The target was holo-[acyl-carrier-protein] synthase from Candidatus Pelagibacterales, possibly a single domain of it: MRIVGIGVDIIENKRIKNSLKNLKFRKRIYSTKELAQSSLSKNKVGFFSKRFAAKEAFAKALGTGFSGNLNFKDIEIVNDKKGKPYYLKSKKISKIIHKNFNIKKYNCFLSISDEKDYSTAFTIIQSI

The starting binder was a 126-residue nanobody (VHH): EVQLQASGGGLVQAGGSLRLSCAASGRSIEDETAAWFRQAPGKEREFVTAIEGRDGRTSYTDSVKGRFTISRDNAKNTVYLEMNSLKPEDTAVYYCATALFGSRSAVRYRSMYLYWGQGTQVTVSS

Predicted starting complex, target first:
Amino acid sequence: MRIVGIGVDIIENKRIKNSLKNLKFRKRIYSTKELAQSSLSKNKVGFFSKRFAAKEAFAKALGTGFSGNLNFKDIEIVNDKKGKPYYLKSKKISKIIHKNFNIKKYNCFLSISDEKDYSTAFTIIQSI
Amino acid sequence: EVQLQASGGGLVQAGGSLRLSCAASGRSIEDETAAWFRQAPGKEREFVTAIEGRDGRTSYTDSVKGRFTISRDNAKNTVYLEMNSLKPEDTAVYYCATALFGSRSAVRYRSMYLYWGQGTQVTVSS
């Protein structure tokens, strides 16, 4: 087992707040599932800011950033029963990791923290 | 809603220079990230350069560094691409585009750009 990628991102919540006013932005960055889940959140700006940071951190952990193959909404963040965030696995993400790192089995780890004005996310991609 | 009009293309000999303009109407783009992409015949549209509205930071694809300069004139709501030392490989349709926010990790990705101009042809002869 080895770490093949690490990424961190910090985002000012106000920048997300301003961008959320635009429907094209919301649909471009967030998946249908994430948009639907946001309706359950009391703090929508915080909800979206944390996910934006997590998507950025994931792209940084890949070492390639976003590419023609990888869009923001392809990287989906969900919460478990206790509210812990994690990346949803998908065939597309697995293909990208395999192509980029030449590995078939992997774990992605996510940690998110925020304050009133900022959200940050940290990503580790581990080969199994 | 914003509309973008790219202009300034043409035919030029290798080693020559051109200046492209991207005029925006419908709203101010001074706080937005603006970019130039290009598409050569038979190839995918590729990133050339961008200028971020928040801090004016610029990004360039490696093949144009030192030869191309992006700038903006907020009073005219216009973004420019100064192209020097042109090579036949620079032949393409050049498109300008804007994104509502800056993302440093996504500045090069065409999927982040919501609004696009029609493009202007640049042809560099050997």

The site comprised helical target residues, including R15, F25, R28, F52, E56 and F72, strand residues I11 and E12, and loop residues at N22 and from T64 to N71. The starting nanobody engaged it almost entirely through CDR3, with R54 of CDR2 nearby. Numbering is sequential along each chain and follows no antibody scheme. Every structure and binding effect here was computed, not measured.

## Candidate 1: G102->L

G102->L, in CDR3, was predicted to be deleterious. The glycine backbone had hydrogen-bonded to target R15, whereas the leucine variant had no reliable pose. A bulky, branched side chain may have been hard to fit there. The starting design remained the incumbent.

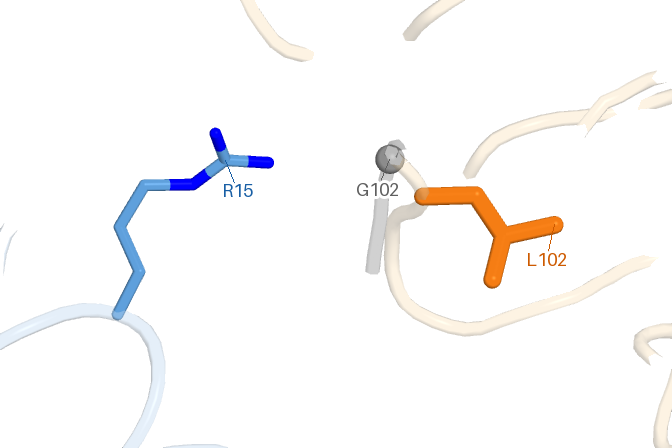
G102->L overlaid on the earlier pose near target R15, with the old residue gray, the new one orange and the target's residues blue. Only one of the repeated predictions is pictured each time, with dashes for its possible hydrogen bonds; only those that persist from model to model count as bonds in the text.

## Candidate 2: S111->P/Y113->D

The calculation disfavored the CDR3 pair S111->P/Y113->D. S111 had made a backbone hydrogen bond to target R28, which Y113 only grazed, and the variant could not be placed with confidence. Proline restricts the backbone and aspartate replaces a ring with a charge, so either could have disturbed the loop.

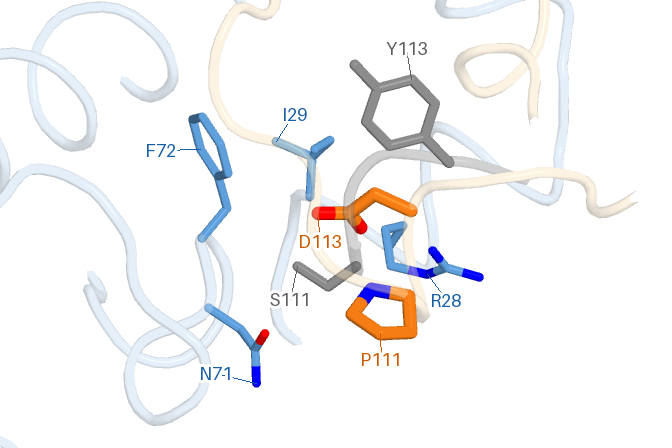
S111->P/Y113->D overlaid on the earlier pose, with target R28, I29, N71 and F72.

## Candidate 3: R54->D/Y113->H

Predicted affinity was lower with R54->D/Y113->H. Binder R54 had sat near the like charge of target R15, so an acid looked reasonable on paper, though target E12 was also close. No dependable pose emerged, and the effect could not be separated from that of replacing Y113 beside R28.

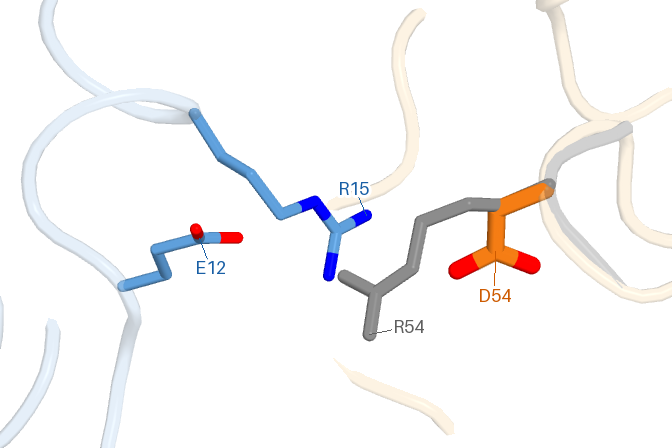
R54->D overlaid on the earlier pose, with target E12 and R15.

## Candidate 4: G102->E

G102->E was predicted to be neutral, and the incumbent stayed. The backbone bond to target R15 survived, but the glutamate formed no salt bridge with it. Elsewhere, binder M112 lost contact with F72 and L114 with K24. A flexible, polar side chain was apparently easier to accommodate than leucine.

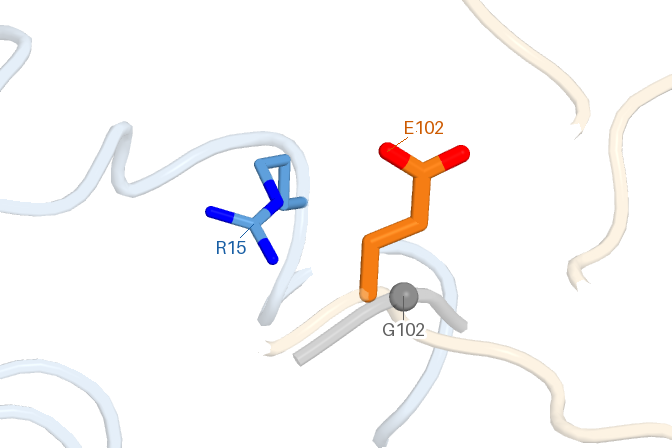
G102->E beside target R15.

## Candidate 5: S103->T

The calculation strongly favored S103->T, which became the incumbent. Both residues hydrogen-bonded to target E56, and the differences lay elsewhere in CDR3. Y109 gained packing against target F72 and M112 against F52, while A106 left F72 and Y109 left S67. Threonine keeps the hydroxyl and adds a β-branch, which may have settled the loop against the aromatic patch.

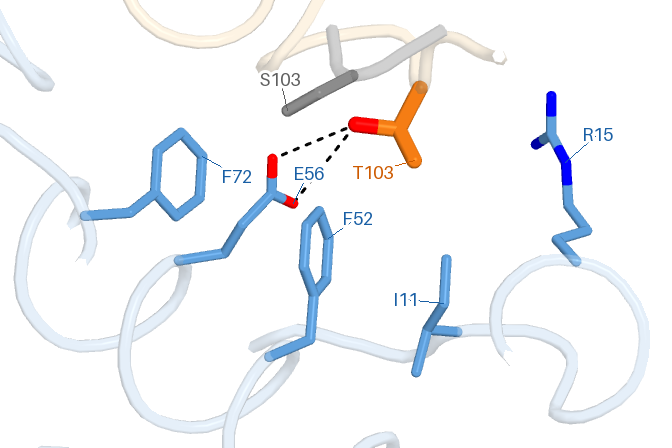
S103->T with target I11, R15, F52, E56 and F72.

## Candidate 6: R54->Y

R54->Y was predicted to be highly deleterious. In the new incumbent, this CDR2 arginine formed a salt bridge with target E12 while still lying near R15. Tyrosine rested against R15 and gave up the bridge. The lost charge pair or the added ring could have been responsible.

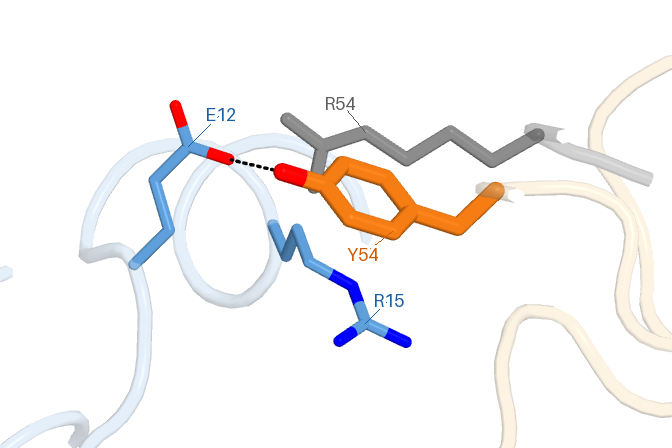
R54->Y with target E12 and R15.

## Candidate 7: Y109->I

With Y109->I, predicted affinity was much lower. The CDR3 tyrosine had covered target G65, F66 and F72, but isoleucine reached only F66. A broad, flat ring probably suits this surface, where glycine leaves the target's backbone exposed, better than a short aliphatic chain.

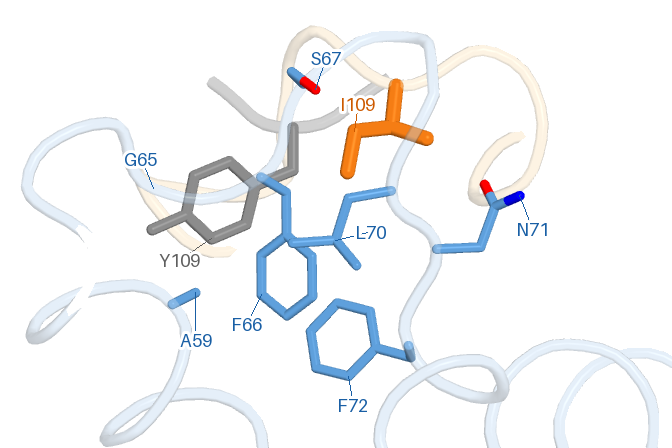
Y109->I with target residues including G65, F66 and F72.

## Candidate 8: S105->H/Y109->R

S105->H/Y109->R was strongly disfavored by the calculation. In the incumbent, S105 hydrogen-bonded to target E56 and Y109 lay across G65, F66 and F72. The variant's pose was uncertain. Losing the tyrosine again was a plausible cause, though the histidine may have contributed.

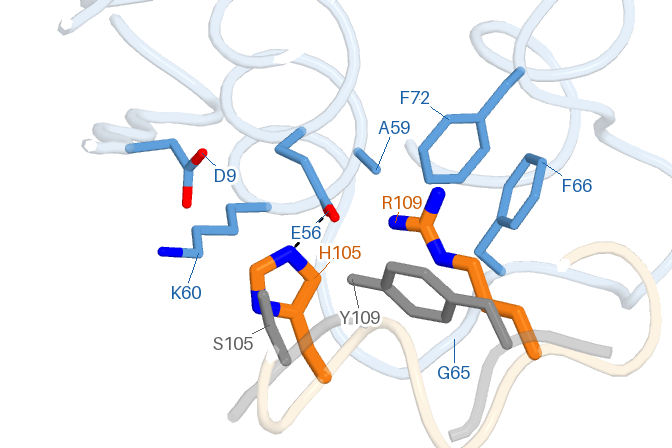
S105->H/Y109->R with target residues including E56, K60, G65, F66 and F72.

## Candidate 9: Y113->S

Predicted affinity fell sharply with Y113->S, and no trustworthy pose was found. The incumbent's Y113 bonded to target R28 through its backbone, which serine could also do, so the contacts did not explain the loss. The ring may have supported the shape of CDR3.

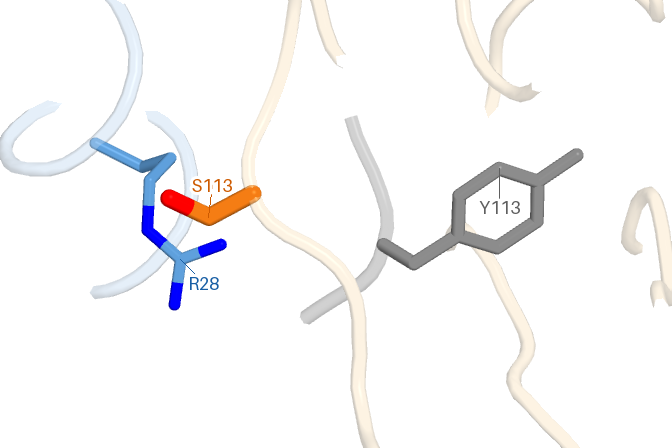
Y113->S overlaid on the earlier pose, beside target R28.

## Candidate 10: R110->K/L114->D

The CDR3 changes R110->K/L114->D were predicted to be very deleterious. R110 had only brushed target G68, whereas L114 had nestled against K24, F25 and R28. The variant lacked a convincing pose. Aspartate might seem suited to two basic neighbors, but it removes nonpolar packing. That made it the likelier cause, although neither change was tested alone.

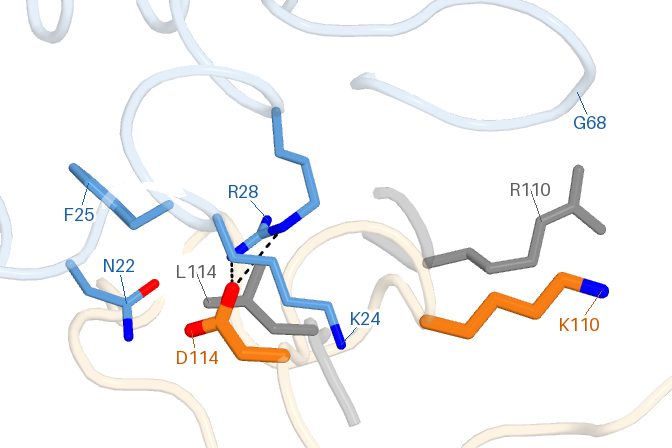
R110->K/L114->D with target N22, K24, F25, R28 and G68.

## Candidate 11: A106->T

A106->T was predicted to be beneficial and was carried forward alongside T103. The CDR3 alanine had made marginal contact with target E56, and threonine lightly touched both E56 and F52. Binder T103 meanwhile lost its hydrogen bond to E56. Somewhat better filling of the space was possible, but the contacts offered no clear explanation.

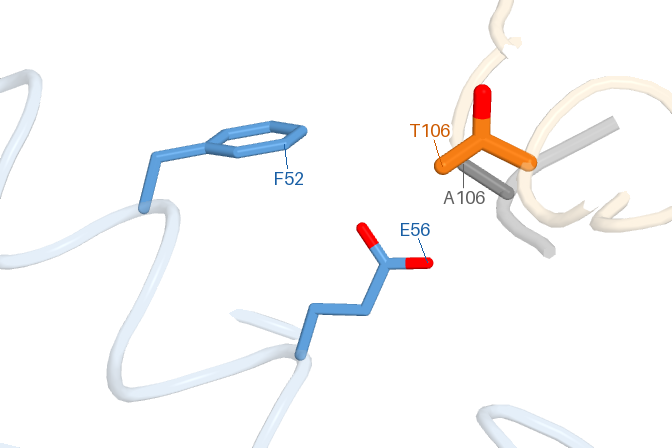
A106->T with target F52 and E56.

## Candidate 12: T106->V

The calculation disfavored T106->V. Valine packed against target E56 and the T103 hydrogen bond returned, but binder Y109 lost contact with F72. Since the two side chains are nearly the same shape, the result suggested that a hydroxyl suited the neighborhood of the E56 carboxylate better than another methyl. T106 stayed.

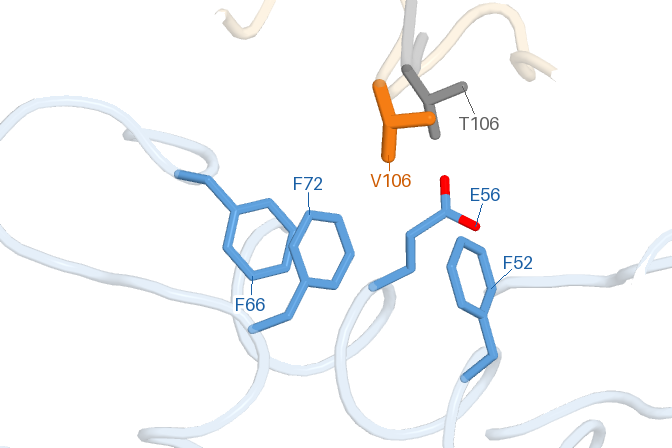
T106->V with target F52, E56, F66 and F72.

## Candidate 13: S105->F/S111->R

Predicted affinity was higher with S105->F/S111->R, and both changes entered the incumbent. F105 traded the serine's hydrogen bond to target E56 for packing against E56, A59, K60, G65 and F66. R111 kept the backbone bond to R28, lay along N69, L70, N71 and F72, and hydrogen-bonded to N71 and the backbones of G68 and L70. Arginine's length and multiple donors suit a loop with exposed carbonyls.

Binder T103 also regained its bond to E56, and T106 packed against E56 and F72, while Y109 lost F72. Both new side chains covered more of the target, and the gain could not be assigned to either one.

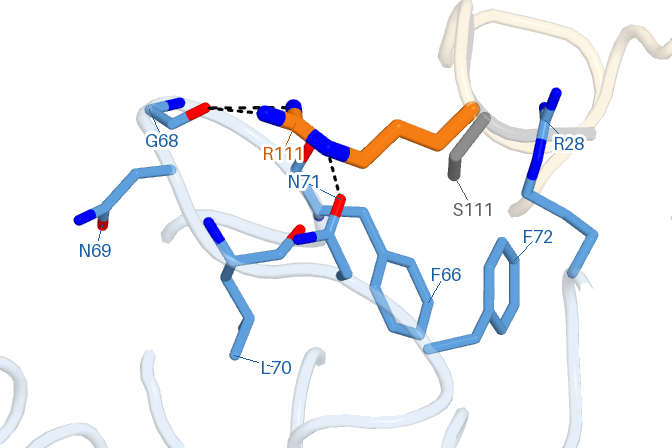
S111->R with target R28, F66 and the stretch from G68 to F72.

## Candidate 14: R54->Y

Repeated on this incumbent, R54->Y was again predicted to be deleterious, though less severely. Neither arginine nor tyrosine held a consistent contact with the target this time, so the interface did not account for the result.

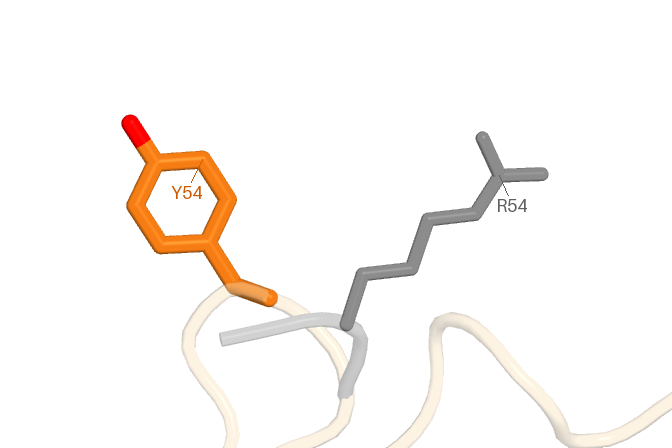
R54->Y with the earlier binder overlaid on the new pose, and no target residue near enough to draw.

## Candidate 15: G102->A

G102->A was favored by the calculation and became the incumbent. The backbone hydrogen bond to target R15 persisted, and no new contact appeared. A methyl group may have reduced the loop's flexibility without the bulk of leucine or glutamate, although those had been tested on the starting design.

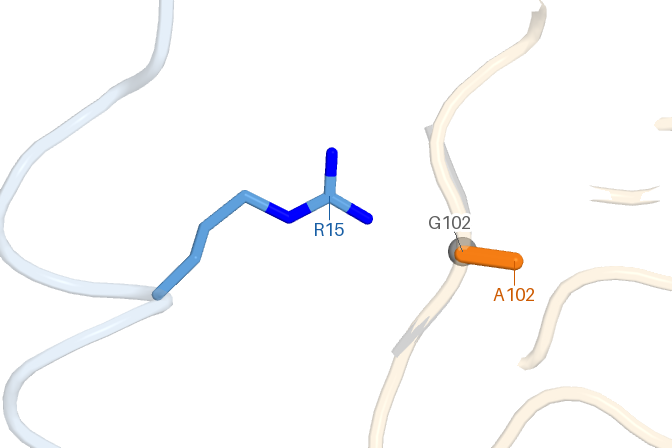
G102->A beside target R15.

## Candidate 16: F101->I/R111->S

F101->I/R111->S gave much lower predicted affinity. Binder F101 had contacted target R15, I16, S19, F25 and F52, of which isoleucine kept only R15 and F25. Serine at 111 retained the backbone bond to R28 but lost arginine's packing from N69 to F72 and its hydrogen bonds to F66, G68, L70 and N71. Binder Y109 picked up S67. With two broad contacts reduced together, their shares of the loss remained unknown.

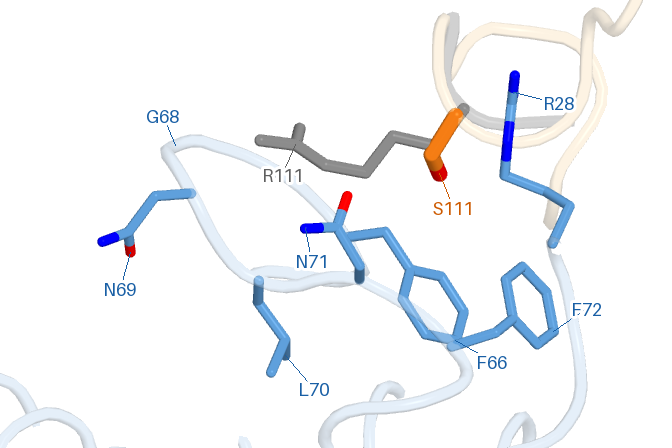
R111->S with target R28, F66 and residues G68 to F72.

## Candidate 17: R54->S

The predicted effect of R54->S was neutral, so the incumbent kept R54. Arginine had once more been paired with target E12 and close to R15, whereas serine made no lasting contact. The attraction and repulsion may have roughly cancelled. This also suggested that tyrosine's penalty owed more to its ring than to the missing salt bridge.

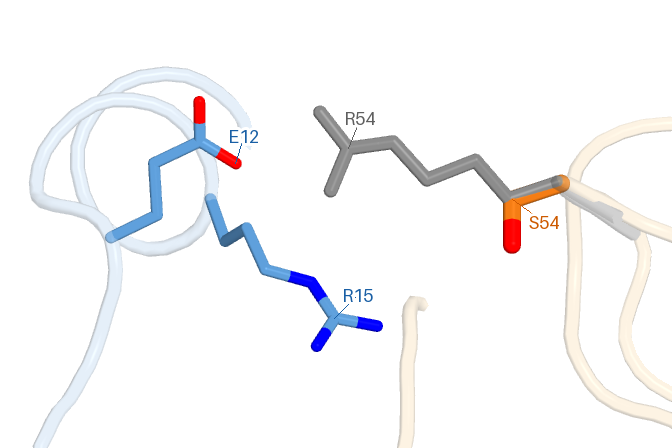
R54->S with target E12 and R15.

## Candidate 18: F101->Y

F101->Y was predicted to be deleterious and was not kept. Tyrosine still contacted target R15, I16 and F52 but lost S19 and F25, as did the neighboring binder residue L100. The extra hydroxyl probably fitted poorly in this largely nonpolar pocket and shifted both residues.

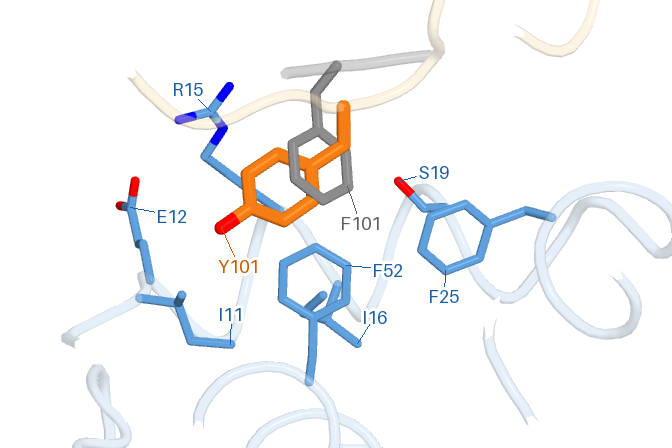
F101->Y with target residues including R15, I16, S19, F25 and F52.

## The final design

The best design was candidate 15, carrying G102->A/S103->T/S105->F/A106->T/S111->R. Its predicted affinity was much higher than that of the start, and its interface was modelled with confidence.

Its sequence was: EVQLQASGGGLVQAGGSLRLSCAASGRSIEDETAAWFRQAPGKEREFVTAIEGRDGRTSYTDSVKGRFTISRDNAKNTVYLEMNSLKPEDTAVYYCATALFATRFTVRYRRMYLYWGQGTQVTVSS

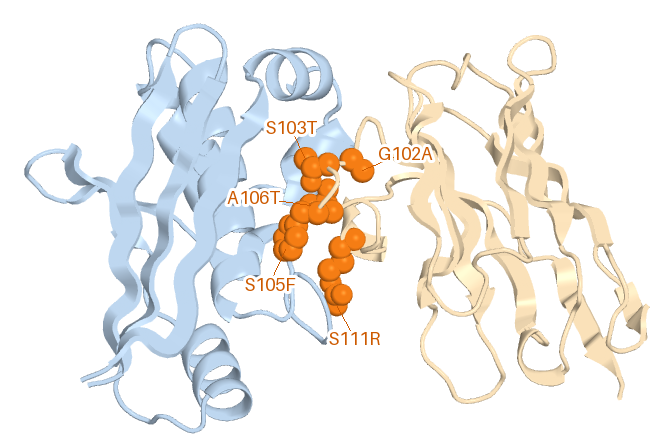
The final complex, with the target pale blue, the binder pale orange and the side chains that differ from the start as orange spheres.

Against this target, the predictions favored a CDR3 that covered the aromatic patches with large side chains. Binder F101 occupied the pocket by target I16, F25 and F52, and Y109 lay over G65 and F66. F105 beside A59 and K60 and R111 along the loop from F66 to N71 were favored as a pair. L100, M112, L114 and Y115 completed the modelled interface, though none was varied alone.

Between the large residues, the calculation preferred small ones: alanine at 102 beside target R15, and threonine at 103 and 106 near E56. It also favored keeping Y113, whose backbone met R28. Position 54 accepted either arginine or serine.

The predictions argued against tyrosine at 54 or 101, leucine at 102, valine at 106, isoleucine at 109 and serine at 113. Proline at 111 and aspartate at 114 were also suspect, but appeared only in paired changes. No acid introduced near the target's basic residues gave a predicted gain, while the favored changes were consistent with closer packing, suitable hydrogen bond donors and a steadier loop.